Nanobody substitutions against a TfoX domain containing protein from Methylococcaceae

Target sequence: MLSAKSPFKLSVTGEFINYLLDVLEPLGVIRHRRLFGGAGLYYDGKQFAILMDNRLYLVTDDTTRSSFERHGMLPFSYQTKRGRVLLKRYYEVPEDVMADPALLPVWARHAVNVASASAPAGRKRGKFVAGFGVT

Starting nanobody: QVQLVESGGGLVQAGGSLRLSCGASGTILGIYIMGWYRQASGKQRELVASIGVMGRTKYADSVKGRFTISRDNAKNTVYLQMNSLKPEDTAVYYCKAIRFRREGDLDYWGQGTQVTVSS

Here is the predicted structure of the unmutated complex.
């Protein structure tokens, strides 16, 4: 439990998190954790989403990414002292998907599957060492 | 323009019941997360109950088992059934609607309805 001594400028609200937990309930148990002023969503110990500025970004792979790109979505990025950093695996969810509680869980399931195809929870990172971006 | 209007408040004896309603003009409430909040004199506004787009409910510990939030999308209305009312439930009750959007979130409050529980 954190002290309320300073005002927090949260980039993601509790209401937004609760909204996602409501809509994504069909996926099963989703955990969330604070991340760089936003939040991450986790299924079975693996992160499948970034929440920032009350926007949802889902992890992608080569098979799912084109669906985001066809909607004109861009990768998640943030500003640092050294310039803008892109997290090329994470794409913003299109508005028509965010607005449809029947469709959003489908897109999120794909992201959960992408995250699950990497190292399982509790597995050593060594199994996932091929190539760049190894966790 | 979206407007939320609460109704059903009033004076009731302890142990009694009231049903609050929240209706809207200018939008369809079924696509919103809906919540009831209350503010007692001199206190911070607090969440009482919420209902998600898919029907998931959440309640403050102080009202669990006594209050029920529900929605009727055909009537474009959200309700708070308040049973076994206590003097500490006395407050102005507000309806809130939230919709998250890429172009900017929508966040609407009603004007509030007074609930007074006499001992």

The site on the target consists mainly of helical residues, including acidic E15, D22 and E95 and the nonpolar surfaces of F16, Y19 and V23, with strand residues R55 and E92 alongside. The nanobody meets it through its three binding loops, CDR1, CDR2 and CDR3. All structures and outcomes here are computed predictions, not experimental results. Numbering is sequential along each chain, with no antibody scheme applied, and every substitution is in the nanobody.

Round 1. Two CDR1 substitutions, L to I at position 29 and I to V at position 33, are expected to enhance affinity greatly over the starting design. Position 29 has no stable target contact with either residue, and the smaller V33 rests on target Y19 as I33 did. These contacts do not explain the gain. Both substitutions are carried forward.

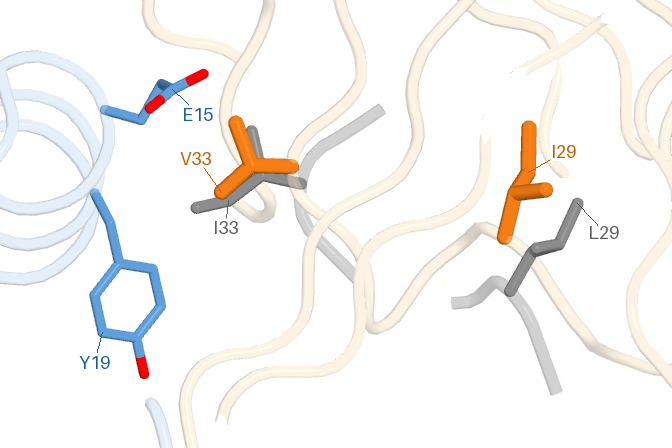
I to V at position 33 and L to I at position 29 with target E15 and Y19, showing old side chains in gray, new ones in orange and target residues in blue. These views use one predicted model apiece and draw its polar contacts as dashes; the discussion ignores those that don't recur across predictions.

Round 2. With R to Y at position 56 (CDR2) and F to Y at position 100 (CDR3), affinity is expected to fall sharply against the best design so far. The variant cannot be placed reliably on the target. R56 lay against target L21 and D22, and F100 against target E15, F16 and Y19, where an added hydroxyl may fit poorly. Neither substitution is kept.

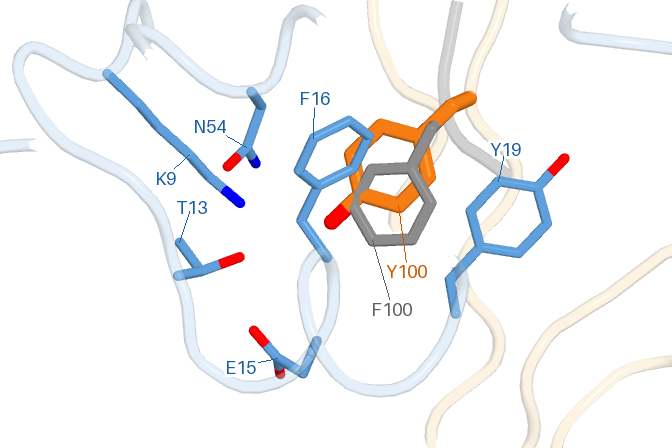
F to Y at position 100, overlaid on the earlier pose, with target E15, F16 and Y19.

Round 3. Changing F to H at position 100 and R to Q at position 102 is expected to reduce affinity greatly, and the pair is dropped. No dependable binding arrangement emerges. Histidine is smaller and more polar than phenylalanine, while neutral glutamine cannot reproduce the salt bridge from R102 to target E92. Either could contribute.

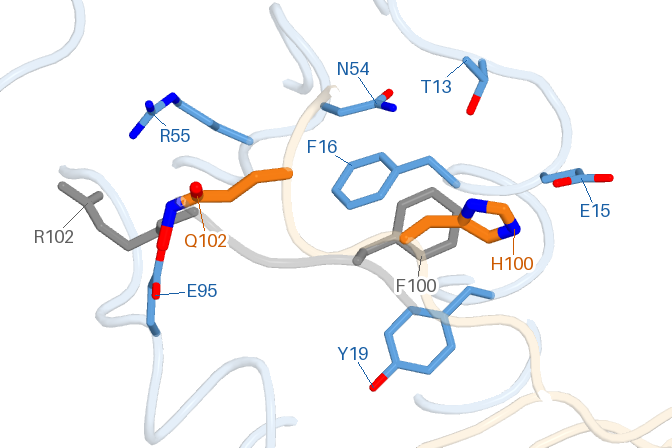
F to H at position 100 and R to Q at position 102, with target F16, Y19, R55 and E95.

Round 4. G to S at position 52 and G to N at position 55, both in CDR2, are expected to reduce affinity severely. The complex becomes uncertain. G52 grazed target D22 and G55 made a backbone hydrogen bond to it, so side chains here may crowd or reshape the loop. Both glycines stay.

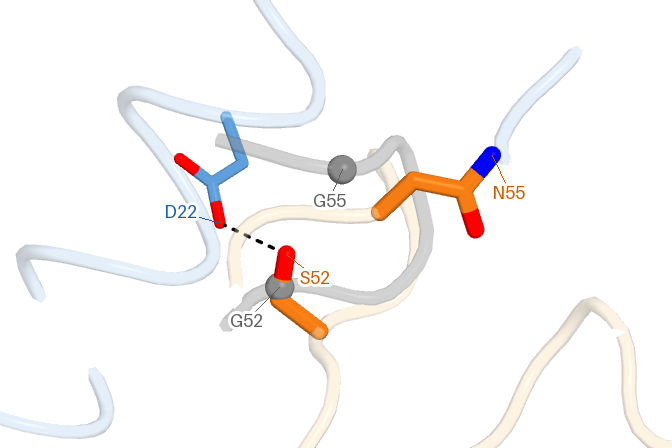
G to S at position 52 and G to N at position 55, with target D22.

Round 5. For M to S at position 54 with R to Y at position 102, a large reduction in affinity is expected, so neither is adopted. The variant finds no settled position. Serine probably cannot cover target D22, V23 and P101 as M54 did, and tyrosine lacks the charge that paired with target E92.

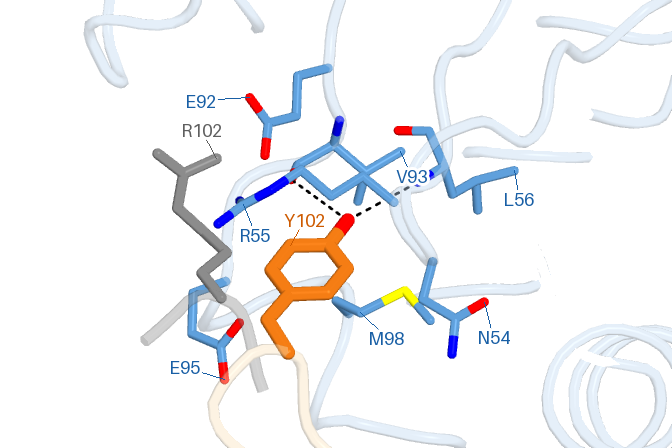
R to Y at position 102, with target R55, E92 and E95.

Round 6. Together, V to E at position 33, V to T at position 53 and M to V at position 54 are expected to reduce affinity greatly. With no trustworthy complex, the causes are inferred: E33 brings negative charge toward an acidic helix, T53 adds polarity, and V54 has less reach toward target V23 and P101. All three are discarded.

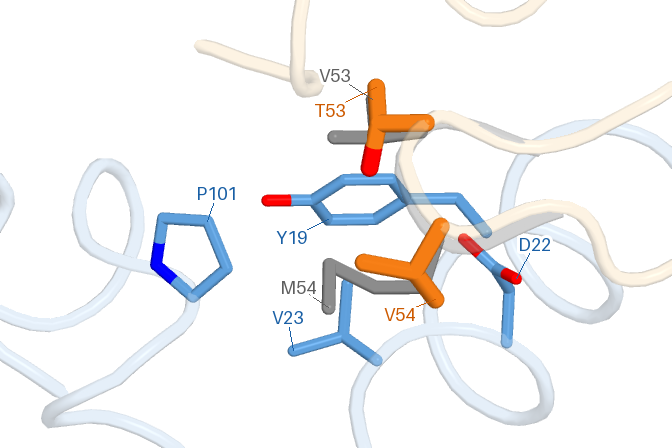
M to V at position 54 and V to T at position 53, overlaid on the earlier pose, with target D22, V23 and P101.

Round 7. Substituting F to E at position 100 and R to Y at position 101 is expected to reduce affinity steeply. The binding mode is unresolved. R101 only brushed target E95, so the likelier cause is replacing the ring on target F16 and Y19 with an acid close to target E15. The best design so far stands.

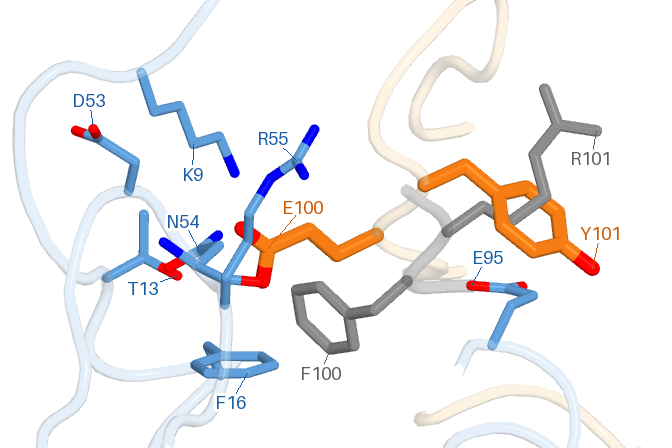
F to E at position 100 and R to Y at position 101, overlaid on the earlier pose, with target F16, R55 and E95.

Round 8. V to M at position 33, K to N at position 58 (CDR2) and E to L at position 103 (CDR3) are expected to enhance affinity. The longer M33 reaches target E15 as well as Y19, and N58 settles against target N18, which K58 only grazed. Position 103 has no lasting contact before or after, though removing an acid may suit this acidic site. Their separate effects are unknown, and all three are carried forward.

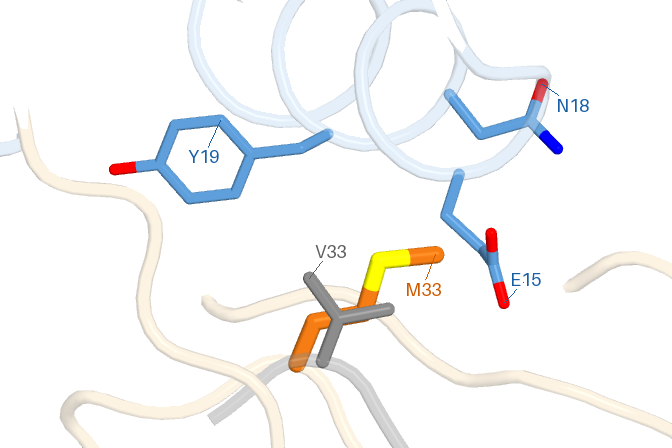
V to M at position 33, with target E15, N18 and Y19.

Round 9. When R to Q at position 56 accompanies D to G at position 105 (CDR3), affinity is expected to drop greatly. Q56 lies against target Y19 and D22 but loses the backbone hydrogen bond to D22 and the contact with target L21. G105 gives up a faint contact with target N54 and may loosen the loop. Both are set aside.

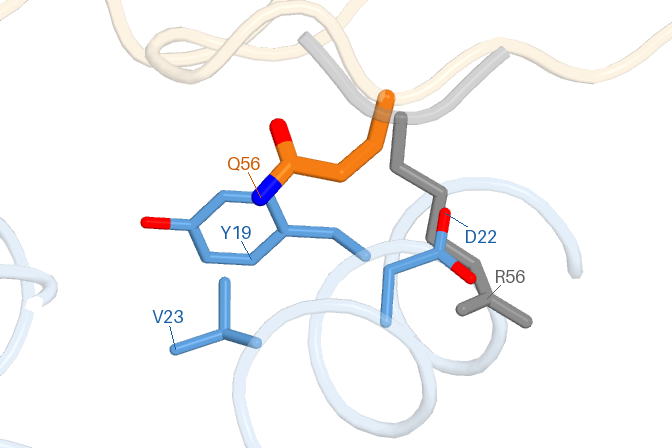
R to Q at position 56, with the old binder overlaid on the new pose, beside target Y19, D22 and V23.

Round 10. I to T at position 28 (CDR1), R to N at position 56 and D to E at position 107 (CDR3) are expected to enhance affinity. N56 leaves target L21 but keeps the backbone bond to D22, and its short amide adds hydrogen bonds to target D22 and E25. Elsewhere, I31 gains contact with target P101, V53 with target V23, and R99 bonds to the backbone of target A99. Positions 28 and 107 make no stable contact, although indirect effects remain possible. This variant becomes the best design so far.

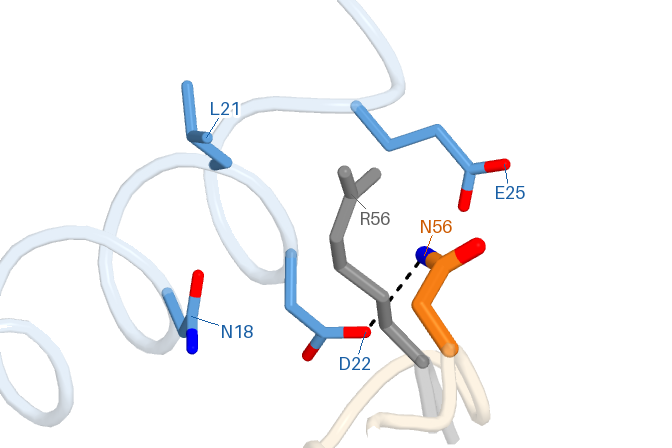
R to N at position 56, with target L21, D22 and E25.

Round 11. The combination of M to Q at position 54, R to W at position 99 and R to L at position 101 is expected to reduce affinity and is not kept. Q54 extends to target E25 and P26, and W99 adds packing on target A99. However, L101 cannot form the salt bridge R101 now makes with target E95, and L103 loses its own recent contacts with E95. That weakened grip plausibly outweighs the added packing.

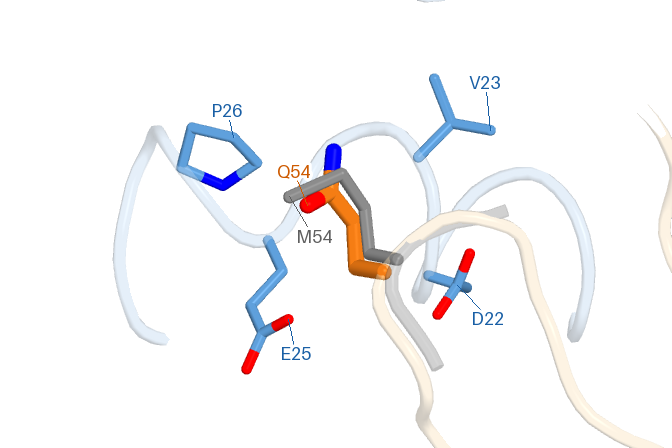
M to Q at position 54, with target D22, V23, E25 and P26.

Round 12. G to S at position 52, M to L at position 54 and K to N at position 96 (CDR3) are expected to reduce affinity greatly. No convincing placement remains. N96 cannot supply the salt bridge from K96 to target E15, and S52 or branched L54 may disturb CDR2 beside target D22. None is retained.

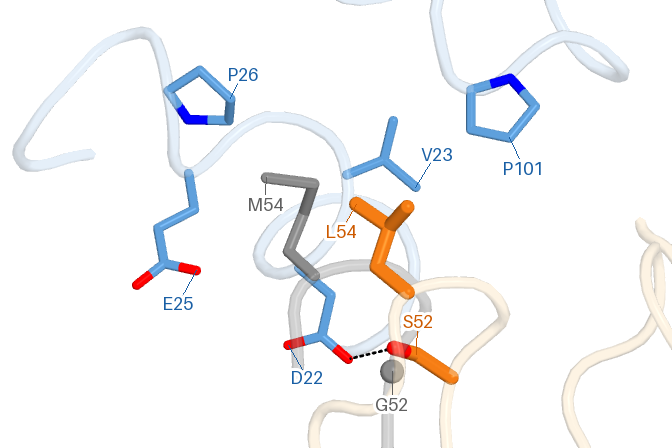
M to L at position 54 and G to S at position 52, with target D22 and V23.

Round 13. With N to S at position 58, F to R at position 100 and L to G at position 103, much lower affinity is expected, and the set is dropped. The nanobody's orientation is uncertain. N58 by now barely reaches target N18, so losing the ring at 100 or the leucine's packing on target E95 seems more important.

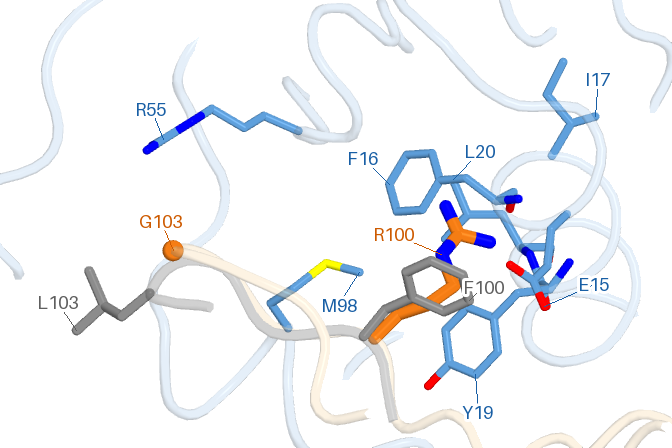
F to R at position 100 and L to G at position 103, overlaid on the earlier pose, with target E15, F16 and Y19.

Round 14. G to A at position 52, R to N at position 102 and L to R at position 103 are expected to reduce affinity greatly. A52 presses on target D22, while G55 loses its bond there and I31 and V53 leave target P101 and V23, suggesting displaced loops. N102 bonds to target R55, V93 and E95 but lacks the E92 salt bridge. R103 scarcely reaches target E95. The variant is discarded.

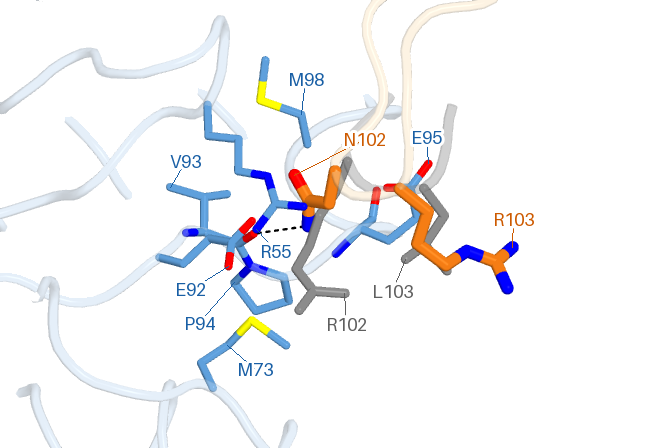
R to N at position 102 and L to R at position 103, with target R55, E92 and E95.

Round 15. Pairing N to T at position 58 with I to S at position 98 (CDR3) is expected to reduce affinity. Contact with target N18 stays marginal. S98 trades packing on target E15 for a hydrogen bond, while framework Y37 loses its bond to E15, apparently a poor exchange. Neither substitution is kept.

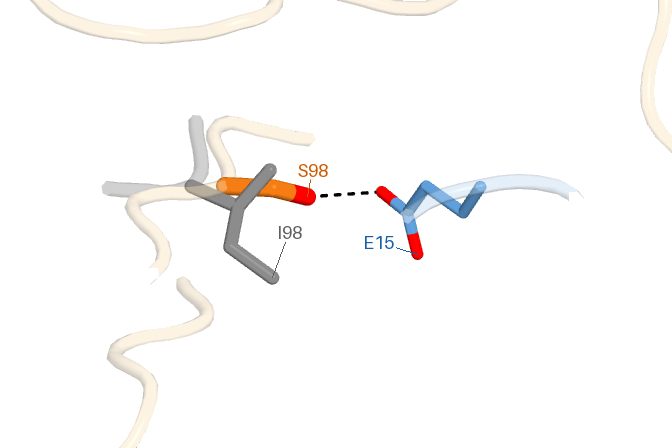
I to S at position 98, with target E15.

Round 16. M to K at position 33, M to K at position 54 and N to R at position 56 are expected to leave affinity about unchanged. Both lysines preserve the methionines' contacts, probably through their long carbon chains, and K54 adds target P26. R56 regains target L21 but loses the side-chain bonds to D22 and E25, and Y37 releases target E15. Added positive charge may offset these losses. The best design so far is retained.

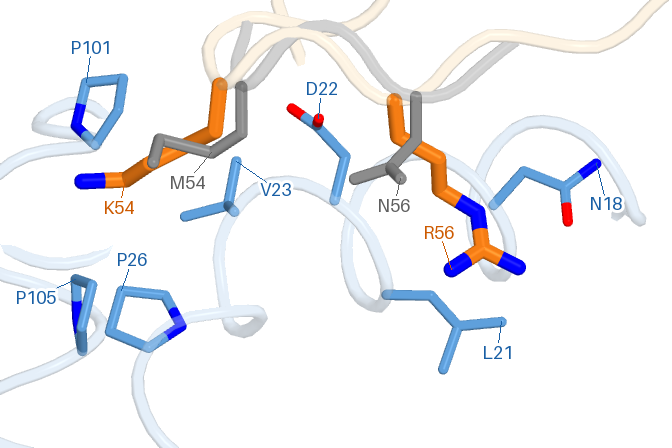
M to K at position 54 and N to R at position 56, with target L21, D22, V23 and P26.

Round 17. For V to T at position 53, N to R at position 56 and L to R at position 103, reduced affinity is expected. Polar T53 loses the valine's packing on target V23 and P101. R103 barely meets target E95, and R102 loses packing on target M73 and E95. Since R56 was tolerated in round 16, the other two substitutions are likelier causes. None is adopted.

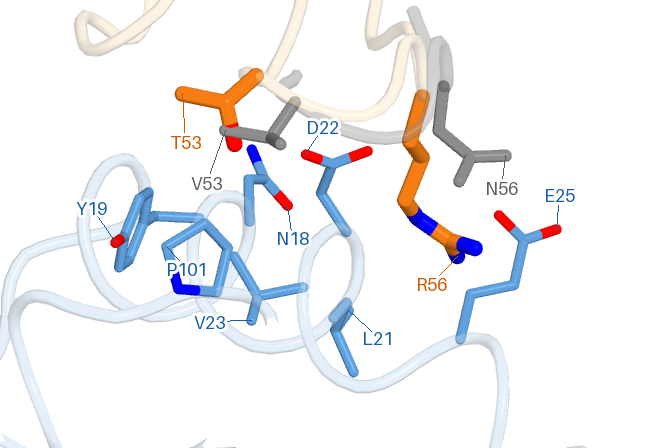
V to T at position 53 and N to R at position 56, with target D22, V23, E25 and P101.

Round 18. N to S at position 56, R to Q at position 102 and L to E at position 103 are expected to reduce affinity. S56 still bonds to target D22 but no longer to E25. Q102 forfeits the salt bridge to target E92, and E103 places a like charge beside target E95. The contacts that I31, V53 and R99 gained in round 10 also disappear. These substitutions are dropped.

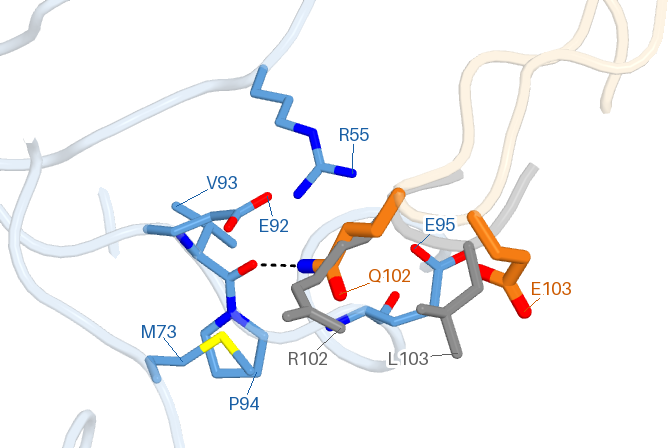
R to Q at position 102 and L to E at position 103, with target R55, E92 and E95.

The best design overall comes from round 10 and includes the substitutions of rounds 1 and 8. Its interface is predicted with confidence, and it is expected to have much higher affinity than the starting nanobody.

Final nanobody: QVQLVESGGGLVQAGGSLRLSCGASGTTIGIYMMGWYRQASGKQRELVASIGVMGNTNYADSVKGRFTISRDNAKNTVYLQMNSLKPEDTAVYYCKAIRFRRLGDLEYWGQGTQVTVSS

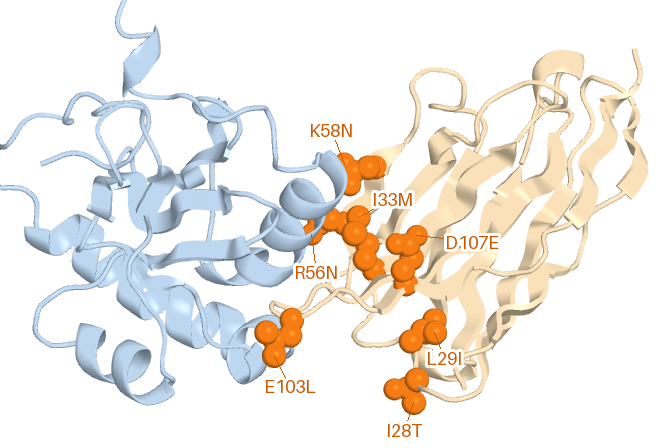
The final complex, with the target pale blue, the nanobody pale orange and side chains that differ from the start as orange spheres.

Because substitutions always came in groups, preferences at single positions remain inferences. Around target E15, F16 and Y19, the predictions favor phenylalanine at nanobody position 100, a long side chain such as methionine at 33, nonpolar I98, and K96 and Y37 as polar partners for E15. Around target D22, they favor backbone hydrogen bonds from positions 53 to 56, glycines at 52 and 55, valine at 53 and a long, unbranched residue at 54. Asparagine suits position 56, with arginine tolerated in one combination. At target E92 and E95, they favor arginines at 101 and 102 for salt bridges and leucine at 103 for packing.

The predictions argue against replacing F100, adding side chains at the CDR2 glycines, removing the charges that pair with target acids, or placing acids beside target E15 and E95. Positive charge alone does not appear sufficient on this acidic surface: the favored designs combine well-placed salt bridges with close nonpolar packing.